Biochemist: The target is a pyridoxamine 5'-phosphate oxidase N-terminal domain-containing protein from Actinomycetota.

Target sequence: MTSWGEFRAAEPEFAGLAERILQRGVALVIATLRADGSPRVSGIEVVLDDAGPSTELAFGSMPGSRKGADLRRDPRFALHAAPADQSGGDLGDGDLKVSGRAVWNGPLSGPVAGDAFRADLSEVVWTGLNDARNRLVVRWWRPSTGLRSVERE

Starting minibinder: MKFIRLTRGKDEKGFTYYIVEYEDENGERREVIFFAGDNDDDEDDVLFLVYLFIKYVLGYDFPVF

Backbone model:
Amino acid sequence: MTSWGEFRAAEPEFAGLAERILQRGVALVIATLRADGSPRVSGIEVVLDDAGPSTELAFGSMPGSRKGADLRRDPRFALHAAPADQSGGDLGDGDLKVSGRAVWNGPLSGPVAGDAFRADLSEVVWTGLNDARNRLVVRWWRPSTGLRSVERE
Amino acid sequence: MKFIRLTRGKDEKGFTYYIVEYEDENGERREVIFFAGDNDDDEDDVLFLVYLFIKYVLGYDFPVF
């Protein structure tokens, strides 16, 4: 079990970049698994929830949603952050993907009840430009290996 | 604007719809209806639009979905 807070503690600068990218738009895309194993993509919002002992990457599903049923059956997910506007060739702060398992965090209460989830992180991947902005860089973090980086010429 | 109620229903052919009831800025009761198509993903896509409408158009402090 790896929380966002553990990721942040392990790599504060990389996590800071990831957090900026996660928060730059309204909607993200989440990939989940249908009952037959085929992929589903859905819109979703996420939040970095600091209320507990560690920061959680948190998200939910509305009542009766297909993505919620998917996650309760098979908790594997992948998220892609809101993409930067690429029409002008500007990579901005780069792109971010997060993968892991959705841990059910109880029912949500209110007029629109649903399910809460928190992320058990498997991998965080960033793709963007190096500091000099002249090479493509892929960086990825896993709990087992820490942060890795490769530059493409 | 002020969110009142979300209702999920099925029409006579079994297609899902959502009704969002709210008070407008003049205190008048209004409804907006969101219709889903007949495919599995369309219902989830429409439901996410319903969520965005309630949260950002009506200003309701919604749990994150």

Structural biologist: Every structure and binding effect here is inferred by computation, not observed.

Biochemist: In the model, do the binder replacements F3L, D40Q and F48E tighten or loosen the complex?

Structural biologist: They loosen it greatly, leaving no reliable placement. In the starting binder, Phe3 rests on target Pro111 and Val112, Asp40 pairs with target Arg40, and Phe48 covers target Ala27, Gly43 and Ile44. Burying a charge on that last patch may be costly, but the three effects can't be separated.

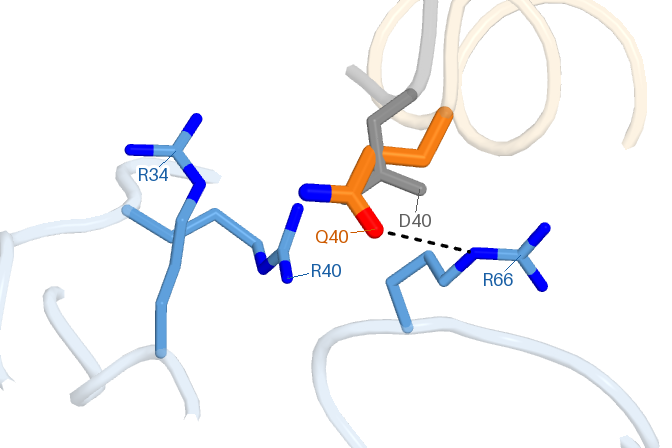
D40Q near target Arg34, Arg40 and Arg66, with the old side chain gray, the new orange and target residues blue. Throughout, dashed lines are the polar contacts of just the one model drawn; a bond that most other predictions lack is treated as absent in the text.

Biochemist: Do D41I, F48L and K55R improve predicted binding, or are they a liability?

Structural biologist: They're a severe liability, and the binding mode becomes uncertain. Isoleucine can't reproduce Asp41's salt bridges to target Arg34 and Arg40, and leucine offers less surface than Phe48. Arginine at least retains the charge that Lys55 presents to target Glu45.

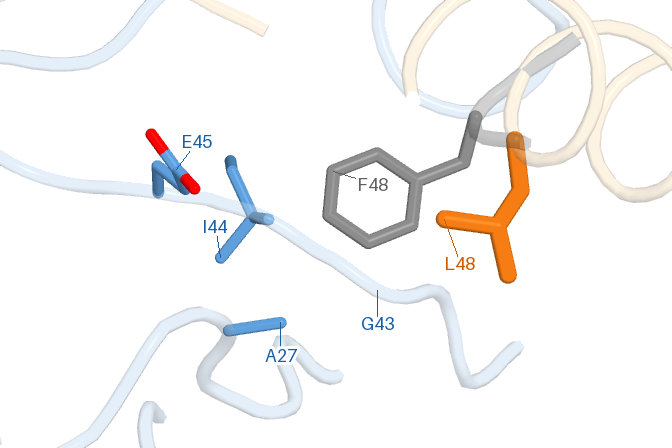
F48L beside target Ala27, Gly43, Ile44 and Glu45.

Biochemist: Do E43S, K55E and P63A leave modelled binding intact?

Structural biologist: No, they impair it, with no dependable structure to inspect. The binder gives up the charges that paired Glu43 with target Arg66 and Lys55 with target Glu45, and Glu55 might repel that glutamate. Pro63 only grazes the target to begin with.

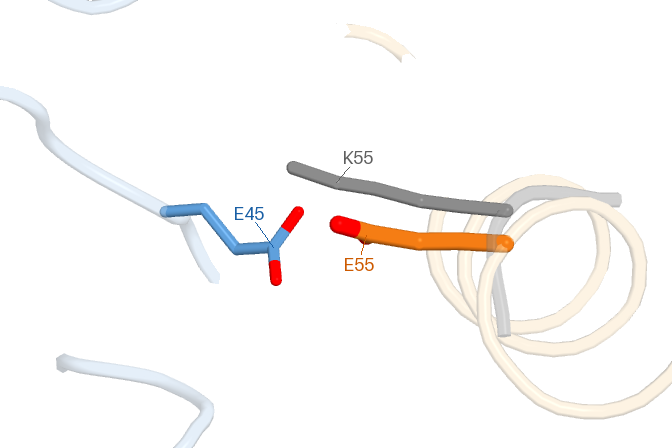
K55E and target Glu45.

Biochemist: Does Y51I alone tighten or loosen the modelled complex?

Structural biologist: It loosens it. The binder's Tyr51 hydrogen-bonds to target Glu45 and lies against both it and Met62. Isoleucine merely brushes target Met62 and Val112, so the ring's reach and hydroxyl probably matter.

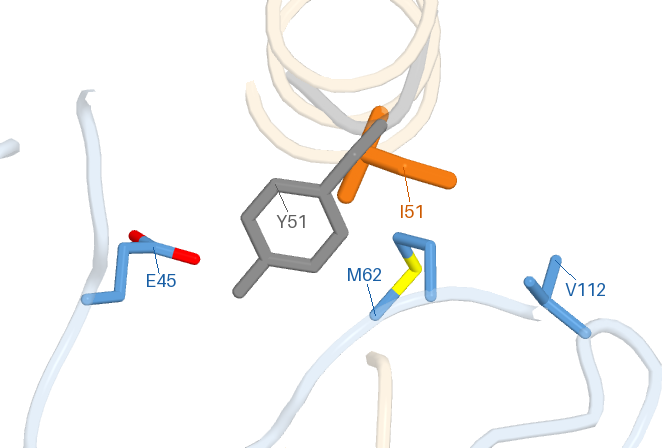
Y51I among target Glu45, Met62 and Val112.

Biochemist: Are D40S, L47M and F62Y a predicted improvement or a liability?

Structural biologist: Neither, so the starting design remains our baseline. Ser40 trades the salt bridge to target Arg40 for a backbone hydrogen bond with Arg66. Met47 covers target Met62 and Ser65 as leucine does, while Tyr62 shifts from target Val112 to Met62 and Pro111.

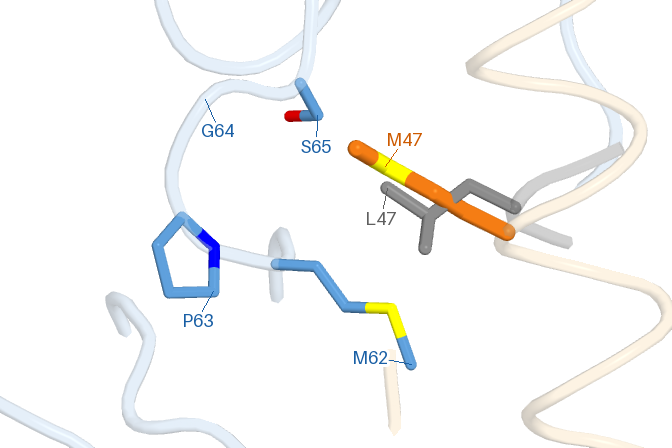
L47M alongside target Met62, Pro63, Gly64 and Ser65.

Biochemist: Does predicted binding survive Y51R, Y56L and P63G?

Structural biologist: It suffers, and the binder's position is unresolved. Both tyrosines that hydrogen-bond to target Glu45 are gone, including Tyr56, which also contacts target Val26. Glycine may make the binder's tail floppier, too.

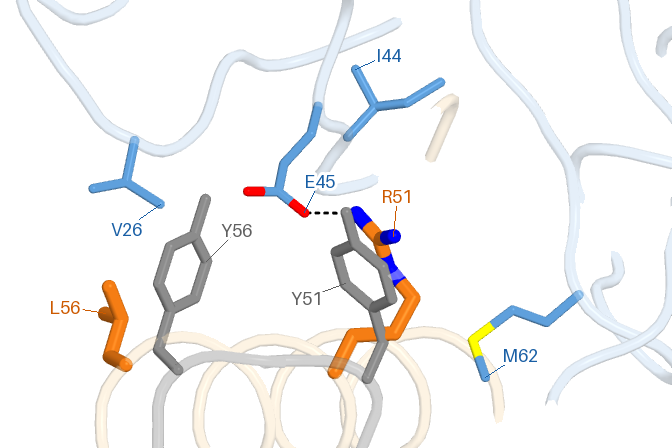
Y51R and Y56L with target Val26, Ile44, Glu45 and Met62.

Biochemist: Is the computed complex tighter or looser with D41S, F48N and Y51T?

Structural biologist: Much looser, with no trustworthy arrangement. The binder's helix loses the charge facing target Arg34 and Arg40 along with two aromatic rings. Small polar side chains probably can't cover the same surface.

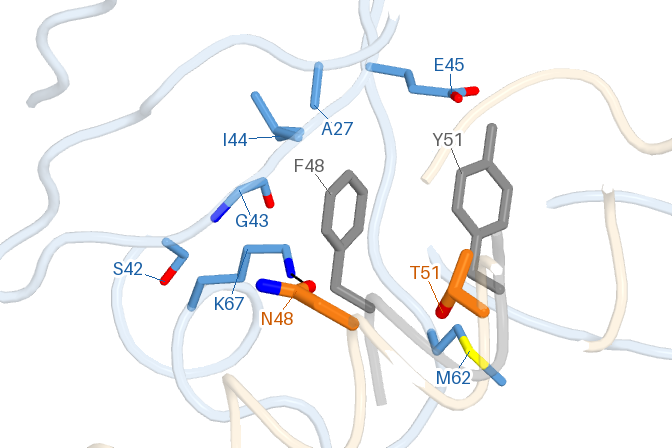
F48N and Y51T near target Ala27, Gly43, Ile44, Glu45 and Met62.

Biochemist: Does V64A help or hurt in the predictions?

Structural biologist: It's about neutral and isn't kept. In the binder's tail, Val64 contacts target Val47. Alanine instead nestles against target Glu45 and Val46 and makes a backbone-to-backbone hydrogen bond with Gly60, without a clear net gain.

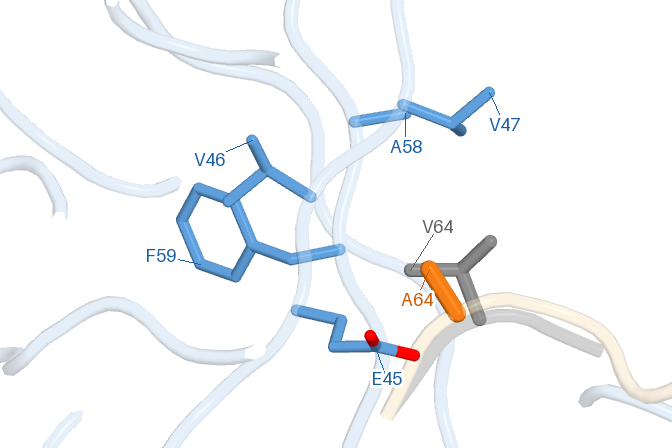
V64A beside target Glu45, Val46 and Val47.

Biochemist: Does L6Y leave predicted binding intact?

Structural biologist: Yes, essentially untouched, and the baseline stays. On the binder's first strand, tyrosine keeps leucine's contact with target Val112 and adds Met62. Elsewhere, binder Val64 reaches target Leu108, but Asp40 loses its salt bridge to target Arg40, perhaps offsetting the gains.

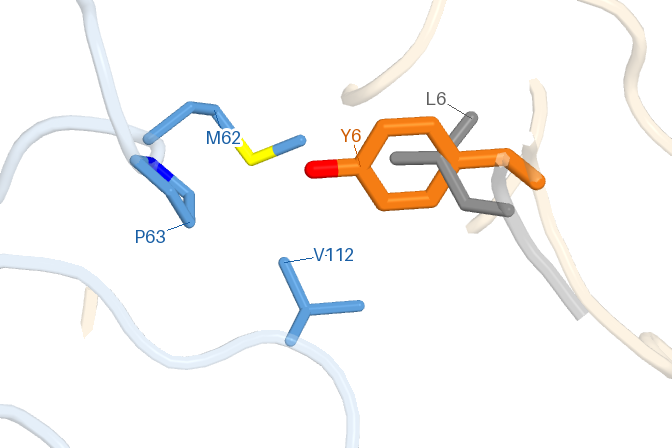
L6Y with target Met62, Pro63 and Val112.

Biochemist: Do E43I, L49K and V64A tighten or loosen the modelled complex?

Structural biologist: They tighten it and become the baseline. Ala64 lies against target Glu45, Val46 and Val47 and bonds to Gly60's backbone. Binder Asp44 gains a hydrogen bond to target Ser42 and contact with Lys67. Yet Ile43 forfeits the salt bridge to target Arg66, and position 49 makes no lasting target contact either way. Since V64A alone is neutral, the gain seems to need at least one companion.

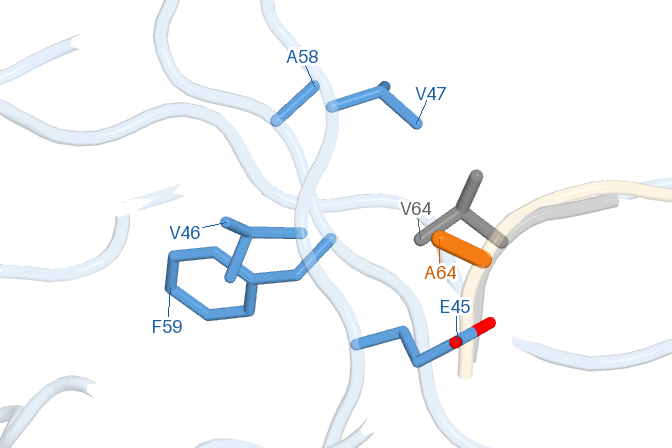
V64A against target Glu45, Val46 and Val47.

Biochemist: Are F3A, I43V and A64V expected to be an asset or a liability?

Structural biologist: A major liability. Ala3 loses phenylalanine's hold on target Pro111 and Val112, and Val43 loses isoleucine's faint contact with target Gly64 and Arg66. Val64 keeps all of alanine's contacts, so I suspect the missing ring most, though this step doesn't isolate it.

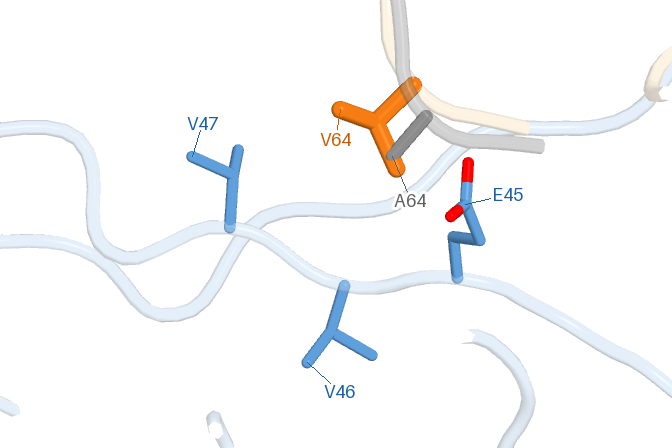
A64V next to target Glu45, Val46 and Val47.

Biochemist: Does F65Y preserve computed binding?

Structural biologist: No, it weakens it. The binder's last residue still sits against target Gly60, Ser61, Met62 and Leu108, and even gains hydrogen bonds to the backbones of Glu45 and Val112. These contacts don't explain the decline.

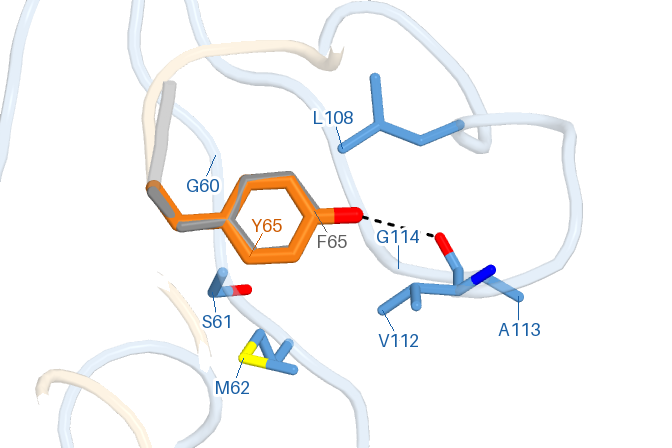
F65Y among target Gly60, Ser61, Met62, Leu108 and Val112.

Biochemist: Does F62L tighten or loosen the predicted complex?

Structural biologist: It tightens it and is carried forward. In the current baseline, binder Phe62 has no persistent target contact, whereas leucine settles against target Val112. The smaller, branched side chain may fit that nonpolar spot more easily.

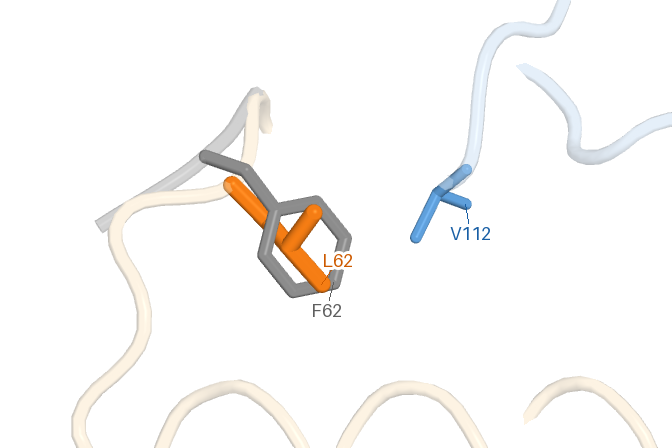
F62L beside target Val112.

Biochemist: Do F3S, L47Y and A64L benefit or harm modelled binding?

Structural biologist: They harm it badly, and the binder can't be placed with confidence. Serine removes the ring against target Pro111 and Val112. The other replacements add bulk where Leu47 meets target Met62 and Ser65, and where Ala64 meets the target's backbone, so crowding may contribute.

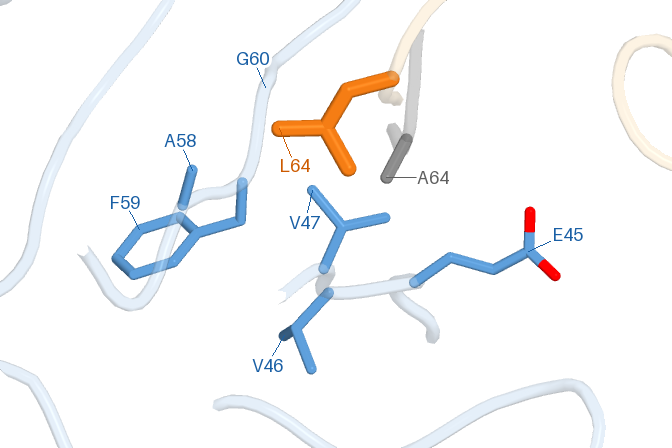
A64L near target Glu45, Val46, Val47 and Gly60.

Biochemist: Does predicted binding hold up with R8E, F15Y and F65Y?

Structural biologist: Yes, and it improves, giving a new baseline. Tyr65 hydrogen-bonds to the backbones of target Val112 and Gly114. Binder Val50 and Tyr51 gain contact with target Met62, and Ile43 with Arg66, although Asp44 stops leaning on target Lys67. Glu8 drops arginine's bond to target Pro63's backbone, and position 15 stays off the interface. F65Y alone hurts before Leu62 is present, so its value may depend on that residue or on the accompanying replacements.

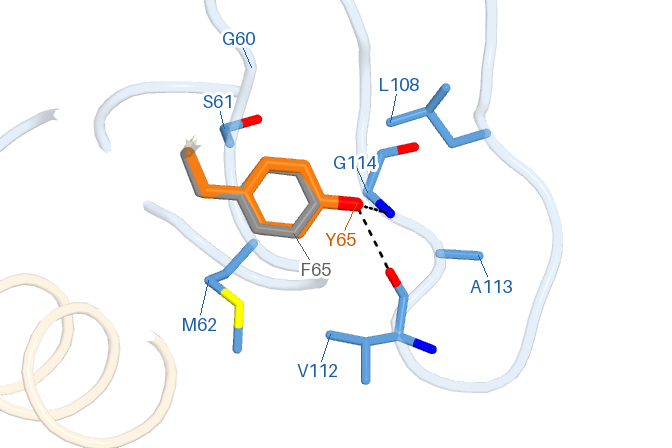
F65Y with target Gly60, Met62, Leu108, Val112 and Gly114.

Biochemist: Is the modelled complex tighter or looser with L47F?

Structural biologist: Far looser, so leucine stays. The ring keeps target Met62 but exchanges Ser65 for Val112. Despite some new contacts elsewhere, binder Phe3 loses target Val112, Asp44 loses its bond to target Ser42, and Val50 leaves target Met62. Since methionine is tolerated in an earlier combination, a bulky, rigid ring may be what unsettles the helix.

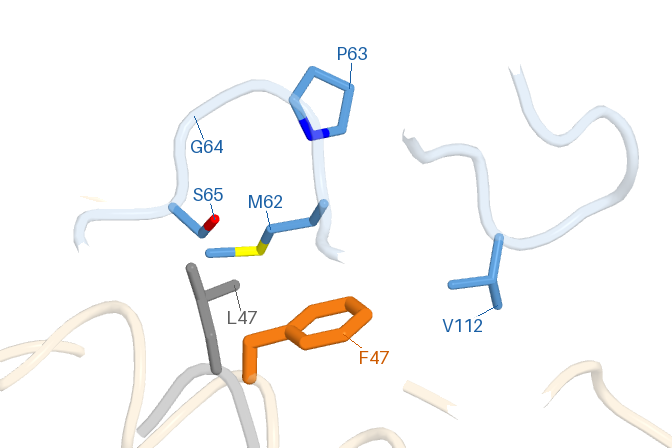
L47F near target Met62, Ser65 and Val112.

Biochemist: Is V50F a predicted improvement or a liability?

Structural biologist: A large liability. Binder Val50 touches target Met62, but phenylalanine finds no stable partner on the target. Binder Tyr65 also loses its backbone bond to target Gly114, while gaining one to Ala113. The ring may be too large for valine's place.

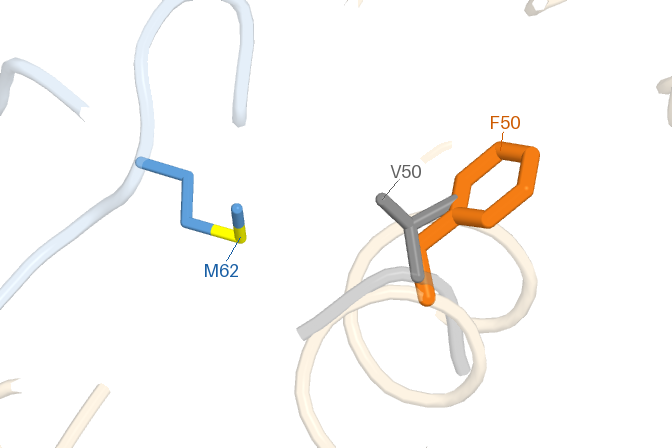
V50F and target Met62.

Biochemist: Which design comes out best overall?

Structural biologist: The one carrying R8E, F15Y, E43I, L49K, F62L, V64A and F65Y. It is predicted to bind far better than the start, with a confidently modelled interface.

Final sequence: MKFIRLTEGKDEKGYTYYIVEYEDENGERREVIFFAGDNDDDIDDVLFKVYLFIKYVLGYDLPAY

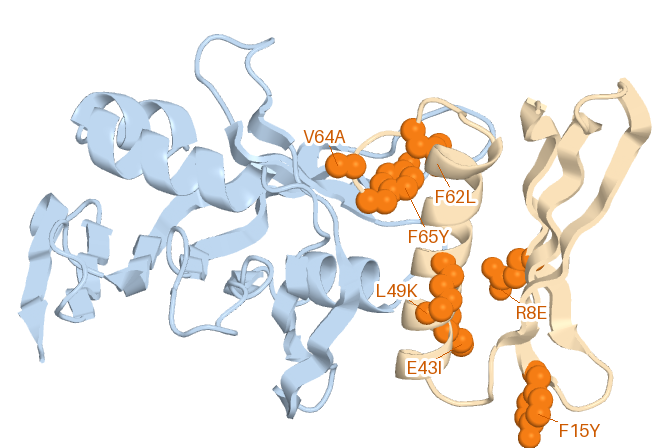
The final complex, with the target pale blue, the binder pale orange and side chains differing from the start as orange spheres.

Biochemist: So what does this target want from a binder?

Structural biologist: The predictions favor a helix with an acidic beginning: Asp41 facing target Arg34 and Arg40, and Asp44 bonding to target Ser42 and the backbone of Arg66 and Lys67. Charge seems dispensable at binder positions 40 and 43. Further along, Phe48 covers target Ala27, Gly43 and Ile44, while Tyr51, Lys55 and Tyr56 surround target Glu45 with hydrogen-bond donors and a positive charge. Of these, only Tyr51 is tested alone.

Nonpolar contacts complete the interface: Leu47 and Val50 on target Met62, Phe3 on target Pro111 and Val112, and Leu62 on that same valine. The binder's tail pairs with the target's backbone through a compact residue at 64 and an aromatic at 65, where tyrosine is favored only in the final combination. The models argue against rings at 47 or 50, losing the tyrosine at 51, and combinations that strip the rings from 3 or 48.